Substitutions in a nanobody against a Roadblock/LAMTOR2 domain protein

The target was a Roadblock/LAMTOR2 domain-containing protein from an Acidobacteriota bacterium, possibly a single domain of it: MISGDKSVFDQILNSIKEKDLGFDNILIVDSDGIIIEKLDTHESDDTIAAECAGLFKETNRLSDEVALGETAFVQIQFSDKNLLISHVGKGYLMIGVQGDDRQLARSKFWLKVKSIQSLCIIES

The starting binder was a nanobody (VHH) of 120 residues: QVQLQESGGGLVQAGGSLRLSCAASGSIFRIKTTDWDRQAPGKQRELVATILLNGRTIYADSVKGRFTISRDNAKNTVYLQMNSLKPEDTAVYYCNAMILLRDGRYREYWGQGTQVTVSS

Here is the predicted structure of the unmutated complex.
Amino acid sequence: MISGDKSVFDQILNSIKEKDLGFDNILIVDSDGIIIEKLDTHESDDTIAAECAGLFKETNRLSDEVALGETAFVQIQFSDKNLLISHVGKGYLMIGVQGDDRQLARSKFWLKVKSIQSLCIIES
Amino acid sequence: QVQLQESGGGLVQAGGSLRLSCAASGSIFRIKTTDWDRQAPGKQRELVATILLNGRTIYADSVKGRFTISRDNAKNTVYLQMNSLKPEDTAVYYCNAMILLRDGRYREYWGQGTQVTVSS
Repeated sequence: MISGDKSVFDQILNSIKEKDLGFDNILIVDSDGIIIEKLDTHESDDTIAAECAGLFKETNRLSDEVALGETAFVQIQFSDKNLLISHVGKGYLMIGVQGDDRQLARSKFWLKVKSIQSLCIIES
Repeated sequence: QVQLQESGGGLVQAGGSLRLSCAASGSIFRIKTTDWDRQAPGKQRELVATILLNGRTIYADSVKGRFTISRDNAKNTVYLQMNSLKPEDTAVYYCNAMILLRDGRYREYWGQGTQVTVSS
């Protein structure tokens, strides 16, 4: 982890917060499932981070088997909430816990855009 | 000490065109990304277009083919060319940018917005 990357993610999370997208939380996670930054603090943060990192790796293993390319985004719809996993690059993931179904499409789009912006800023 | 100033908004007939400008001033080392958002009365803010440092652009589906984002790095200015305007494009348009300051910090800045009204 590079400390400059953490600073960029801080600003990105604040930008997302200002848009009021209906997220209960957003976690920025490295390839080992370690939380780099988060929007808020919840008891389940470490579990979500670790499990989503593992799940993301499994989607890439599946794609490698059937030649679908790199996993860009994962949505898991639960009865109460949606779990969104957006690939940033450089080993980072952006994980959103979305509690407002009415904002799901809007929040997915913003999460993907912010992931792309984050990588561009970090690599530049 | 960075300021973003939008300009170019106004009233236009459906089918018409407008060009918005977002000029950045202050202690800027480099502008990393610039977004145009919009917010119509009673609606939530939505992304219209973004331009990245590497020149990549991303557009909302509702404006693809009609709007073009561009920049002039010498002037620290980003433009939004809006063609084939529709009444549903009526909104306050905001620019915001992720900026690397000369002191090395990254900060997001945003303007106060410019009104675009498209009459039918």

The site was largely helical and drew on two stretches of the target. One ran from Val8 to Leu21 and included Gln11, Ser15 and Lys19. The other, from Phe109 to Ser124, set polar Lys114 and Gln117 among hydrophobic side chains. Residues are numbered sequentially along each chain, not by an antibody scheme. Nothing was measured experimentally: all structures and binding effects were computational predictions.

In trial 1, D35Q/I58Y made predicted affinity fall sharply from the start. In the binder's CDR1, Asp35 had formed a salt bridge with target Lys114 and a hydrogen bond to Gln117, while Ile58 in CDR2 had rested on target Phe109 and Ile116. The variant could not be placed reliably. Glutamine lacks the charge for a salt bridge, a plausible cause, although the two substitutions were not separated. The starting sequence remained the working design, the best so far and the basis for the next comparison.

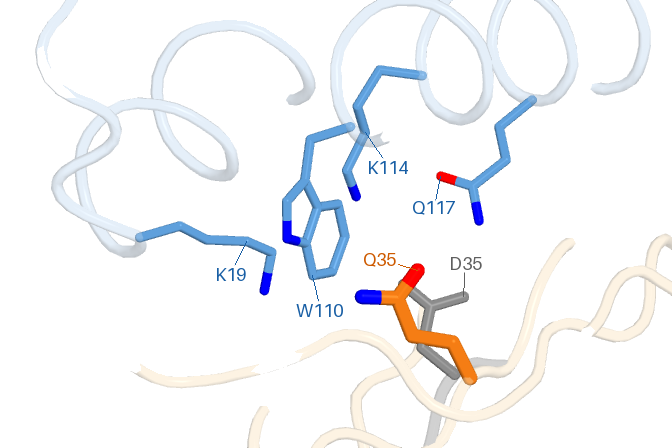
D35Q overlaid on the earlier pose, with the old side chain gray, the new one orange, and target Lys19, Trp110, Lys114 and Gln117 blue. Throughout, dashed lines are the polar contacts of just the one model drawn; some don't hold up in repeat predictions, and the text doesn't count them.

Trial 2, D35G/L53F, was expected to give a much weaker binder and was discarded. Glycine removed the carboxylate facing target Lys114, and phenylalanine enlarged a CDR2 residue that had only grazed target Cys120 and Ser124. No dependable binding mode emerged, and either change could have contributed.

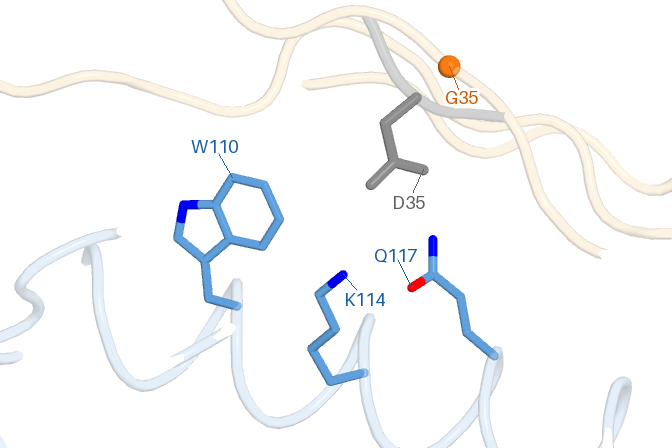
D35G overlaid on the earlier pose, beside target Trp110, Lys114 and Gln117.

With K32I in trial 3, computed binding went down steeply, so lysine stayed. This CDR1 residue had lain against target Ile121 and hydrogen-bonded to Ser124. The variant's placement was uncertain, but isoleucine offers neither lysine's reach nor its polar tip, which may have mattered here.

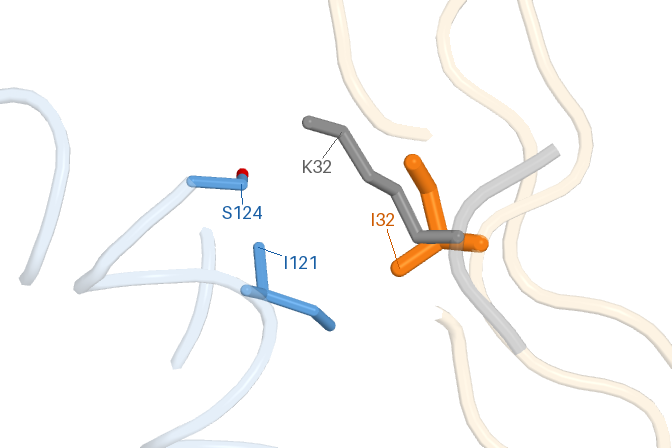
K32I with target Ile121 and Ser124.

Trial 4 combined R56S/R107L, which was predicted to be strongly deleterious and was dropped. Binder Arg56 in CDR2 had leaned on target Ile116, and Arg107 in CDR3 had scarcely reached target Gln11. The variant had no convincing pose, and these modest contacts did not explain so large a loss.

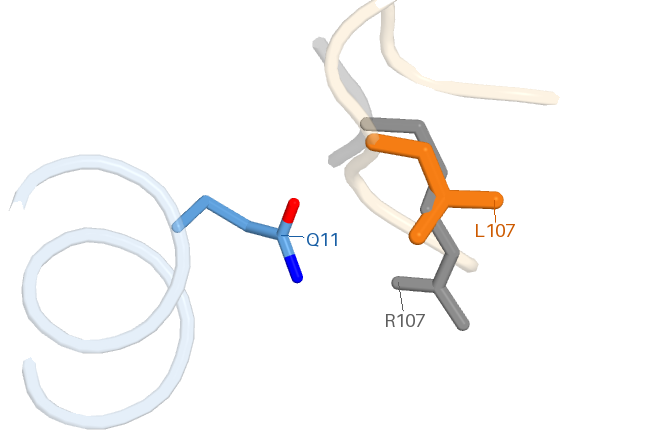
R107L with target Gln11.

In trial 5, L52M raised predicted affinity. Leu52 in the binder's CDR2 had contacted target Gln117 and Cys120; methionine kept both and added Ile116. Its longer, unbranched chain probably followed the helix surface more closely. Elsewhere, binder Ile58 gained contact with target Val113, while binder Met98 lost target Ile12 and binder Glu108 lost its backbone hydrogen bond to target Gln11. L52M entered the working design.

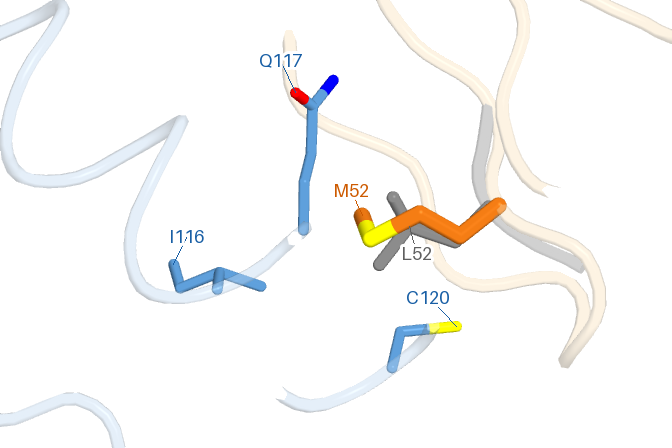
L52M with target Ile116, Gln117 and Cys120.

R56E, in trial 6, was predicted to be neutral and was not adopted. Where arginine had packed against target Ile116, glutamate only brushed it. Tolerance of a charge reversal suggested that neither the positive charge nor that packing was essential, though it did not settle what serine had done in trial 4.

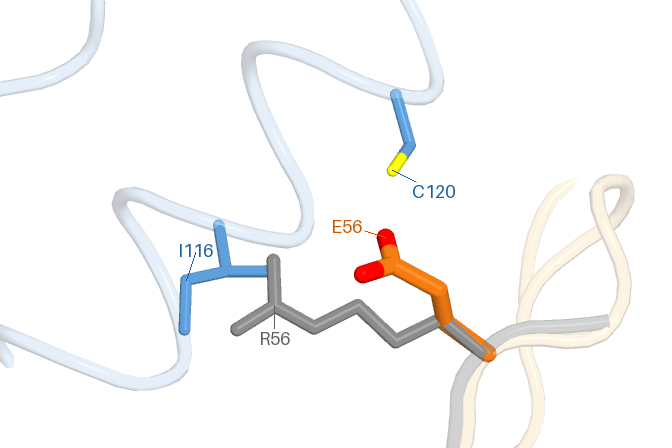
R56E with target Ile116 and Cys120.

Trial 7 introduced D35S alone, and predicted affinity fell far below that of the working design. No trustworthy complex was obtained. Serine is polar but short and uncharged, so it presumably could not replace the links to target Lys114 and Gln117. This trial isolated the importance of binder Asp35, which was retained.

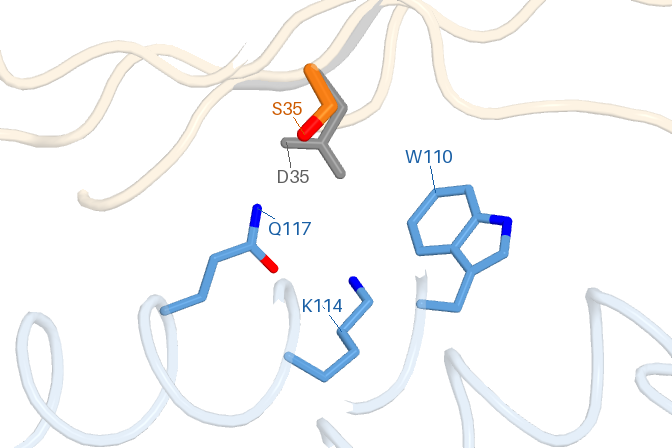
D35S overlaid on the earlier pose, near target Trp110, Lys114 and Gln117.

In trial 8, E108S left computed binding about level. Glu108 in the binder's CDR3 had touched and hydrogen-bonded to target Ser15. Serine gave up those contacts but recovered the backbone hydrogen bond to target Gln11. Binder Met98 also regained target Ile12, and the binder's own Trp110 formed a hydrogen bond to target Glu18. Gains and losses apparently balanced, and the working design was unchanged.

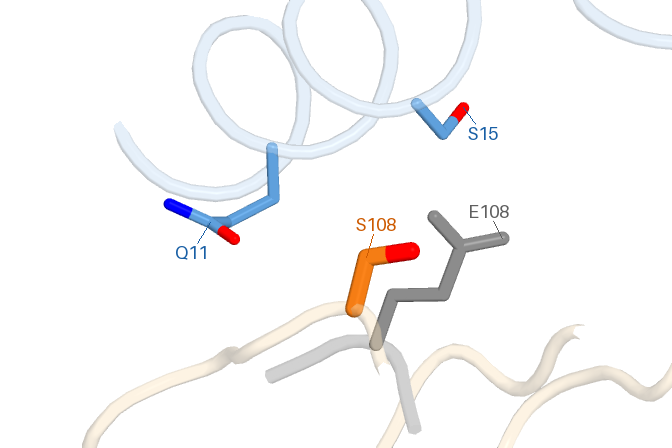
E108S with target Gln11 and Ser15.

Trial 9, N54S, was expected to bind about as well as the working design and was not carried forward. Asn54 in CDR2 had sat against target Cys120, which the shorter serine hardly reached. That contact seemed to contribute little.

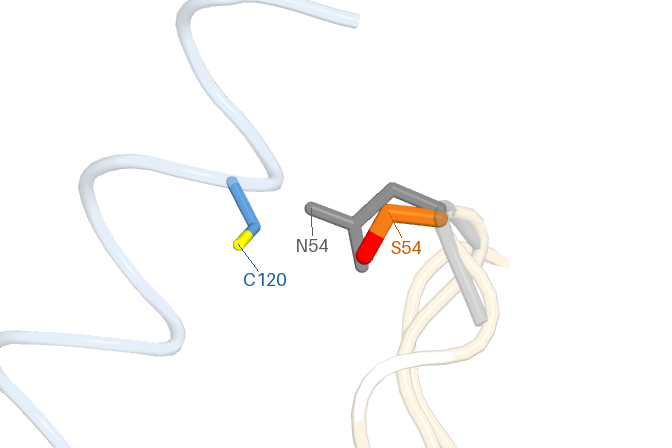
N54S with target Cys120.

Y106R in trial 10 caused a large fall in predicted affinity. Tyr106 in CDR3 had packed against target Val8 and Ile121. Arginine still touched Val8, hydrogen-bonded to the backbone of target Gly4 and Ile121, and made a backbone hydrogen bond to target Gln11, as did binder Glu108. The likely cost was replacing an aromatic ring between hydrophobic side chains with a charge that is expensive to take out of water. Added hydrogen bonds need not compensate for lost packing, and tyrosine was kept.

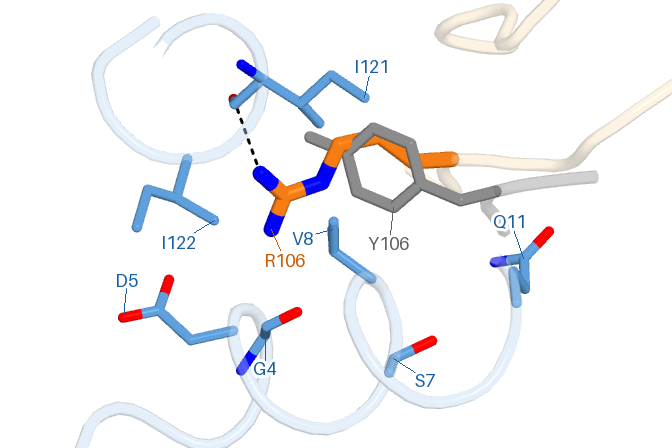
Y106R among target residues including Gly4, Val8, Gln11 and Ile121.

In trial 11, T50K was predicted to be highly deleterious and was rejected. Thr50 in CDR2 had hydrogen-bonded to target Gln117, a partner it shared with binder Asp35. The variant had no well-defined position on the target. A long, positive side chain may have crowded this spot or been repelled by target Lys114.

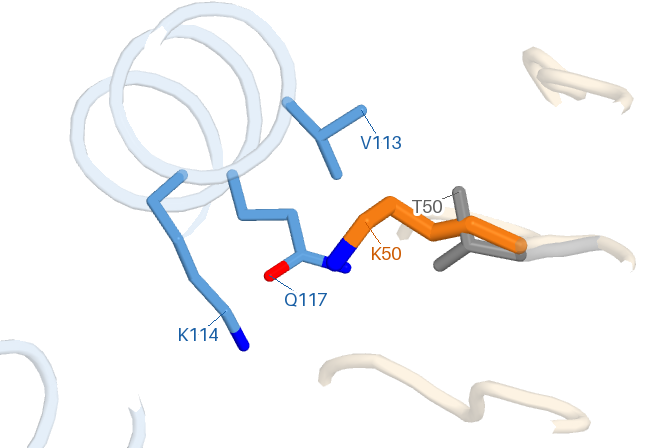
T50K overlaid on the earlier pose, with target Val113, Lys114 and Gln117.

Trial 12 paired D35P/Y59F, and computed binding dropped heavily. Binder Tyr59 in CDR2 had made only glancing contact with target Phe109, whereas proline removed Asp35's charge and could also have distorted the binder's strand. With no reliable pose to inspect, position 35 was the likelier cause, given trial 7. Neither substitution was kept.

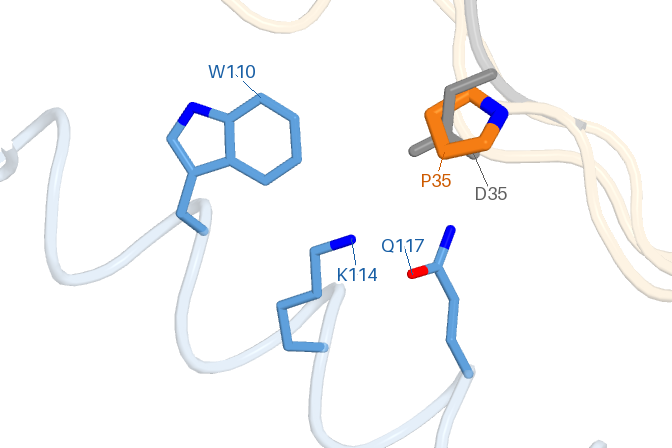
D35P overlaid on the earlier pose, next to target Trp110, Lys114 and Gln117.

Trial 13, I58F, was expected to give a stronger binder. Isoleucine at this CDR2 position had contacted target Phe109, Val113 and Ile116; phenylalanine contacted Phe109, Trp110 and Val113, and the pose shifted. Binder Asp35 gained a salt bridge to target Lys19, and framework Asp37 moved its packing from target Trp110 to Lys19. Framework Gln44 lost hydrogen bonds to target Gln103 and Arg106 and settled against Asp20. Both the ring's fit to an aromatic patch and the new charge pairing may have helped. I58F joined L52M in the working design.

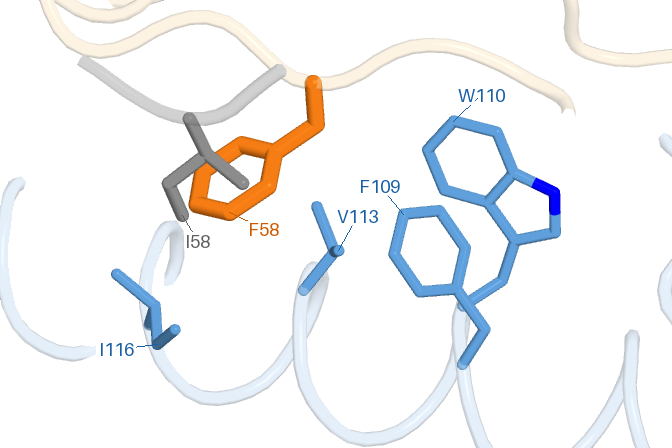
I58F with target Phe109, Trp110, Val113 and Ile116.

With T33F/E108F in trial 14, computed binding went up. In CDR1, Phe33 kept threonine's contacts with target Gln117 and Ile121 and also reached Ile12, spanning both stretches of the site. In CDR3, Phe108 preserved the backbone hydrogen bond to target Gln11 and the packing against Asn14 and Ser15 that glutamate had made in the shifted pose, but no longer packed against Gln11. Binder Arg45, Phe58 and Met98 gained contact with target Lys19, Ile116 and Ile12, respectively, while binder Asn96 lost a hydrogen bond to target Ser15. Fuller hydrophobic burial was a reasonable explanation, though neither substitution was tested alone. Both were carried forward.

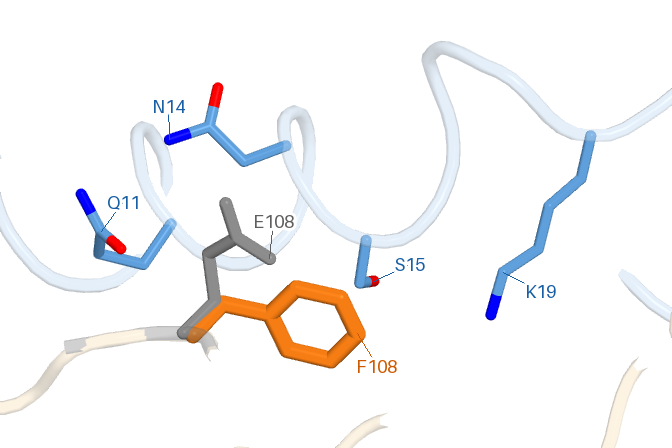
E108F with target Gln11, Asn14, Ser15 and Lys19.

In trial 15, F108Y was predicted to be neutral. Tyrosine kept the backbone bond to target Gln11 and the contact with Ser15, lost Asn14, and added a hydrogen bond to Lys19. Meanwhile, binder Leu47 and Asn96 lost their contacts with that lysine, and binder Met98 lost target Ile121. The new bond seemed merely to replace existing interactions, and Phe108 stayed.

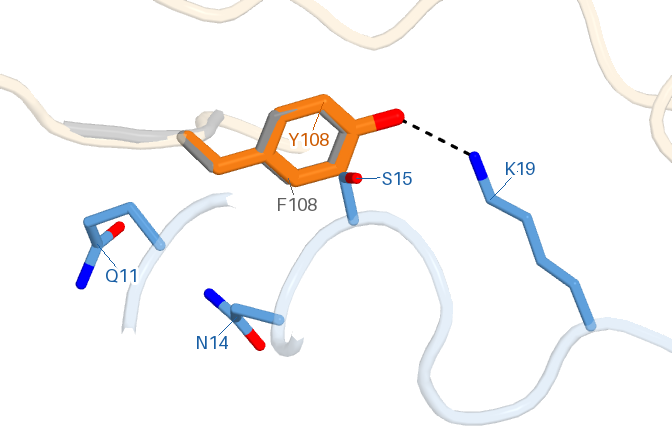
F108Y with target Gln11, Asn14, Ser15 and Lys19.

Predicted affinity was essentially unchanged by F108I in trial 16, so the working design stood. Isoleucine held the backbone bond to target Gln11 and lay against Gln11 and Ser15 rather than Asn14 and Ser15. Target Lys19 gained packing from binder Asp35 and lost it from binder Arg45. An aromatic ring therefore appeared unnecessary at position 108.

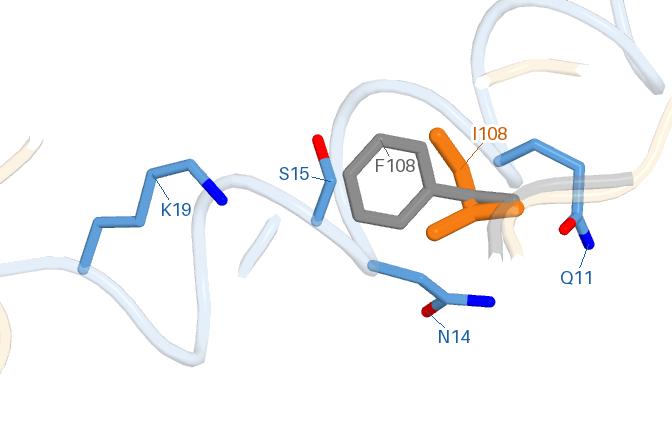
F108I with target Gln11, Asn14, Ser15 and Lys19.

Trial 17, D35Y/M98L, was expected to be a far weaker binder and was set aside. Binder Asp35 had by then bridged target Lys19 and Lys114 while bonding to Gln117, and Met98 in CDR3 had contacted target Gln11, Ile12 and Ile121. The variant could not be positioned with confidence. A bulky, neutral ring between the lysines probably did harm, while the effect of M98L remained unknown.

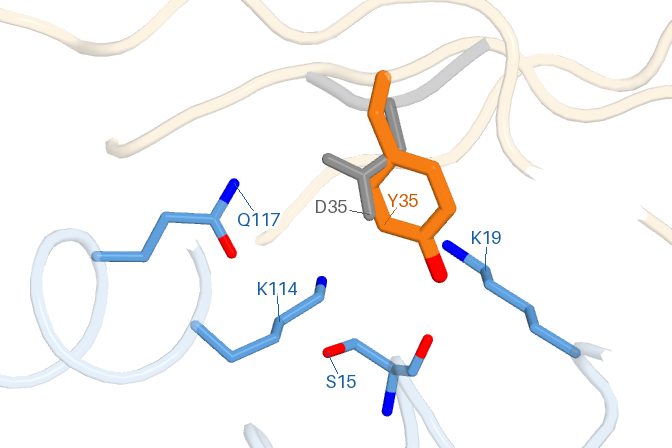
D35Y overlaid on the earlier pose, with target Ser15, Lys19, Lys114 and Gln117.

The best design overall carried T33F/L52M/I58F/E108F, had a confidently modelled interface, and was predicted to bind far more strongly than the start: QVQLQESGGGLVQAGGSLRLSCAASGSIFRIKFTDWDRQAPGKQRELVATIMLNGRTFYADSVKGRFTISRDNAKNTVYLQMNSLKPEDTAVYYCNAMILLRDGRYRFYWGQGTQVTVSS

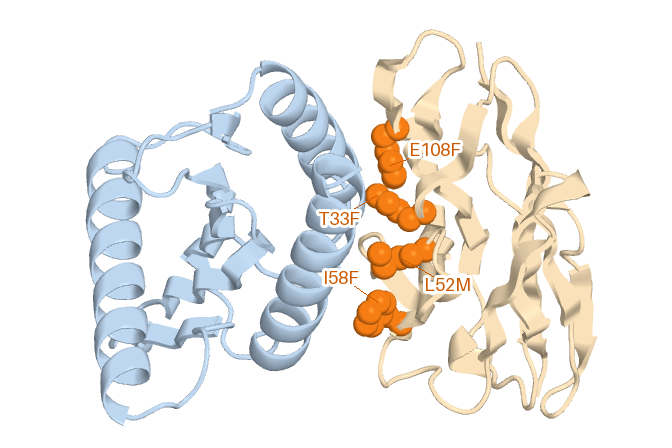
The final complex, with the target pale blue, the binder pale orange, and side chains that differ from the start as orange spheres.

The predictions favored a binder with a polar anchor surrounded by hydrophobic packing. The anchor was Asp35, whose carboxylate paired with target Lys19 and Lys114 and, together with the small, polar binder Thr50, hydrogen-bonded to target Gln117. Around it, they favored flexible methionine at binder position 52, phenylalanine at 58 against target Phe109 and Trp110, and tyrosine at 106 against target Val8 and Ile121. Phenylalanines at 33 and 108 were favored as a pair, although 108 accepted several side chains, consistent with its bonding through the backbone. Binder positions 54 and 56 tolerated serine and glutamate, respectively.

The predictions argued most consistently against replacing Asp35, since every variant lacking it fared far worse. They also disfavored lysine at 50, arginine at 106, isoleucine in place of Lys32, and the combination R56S/R107L.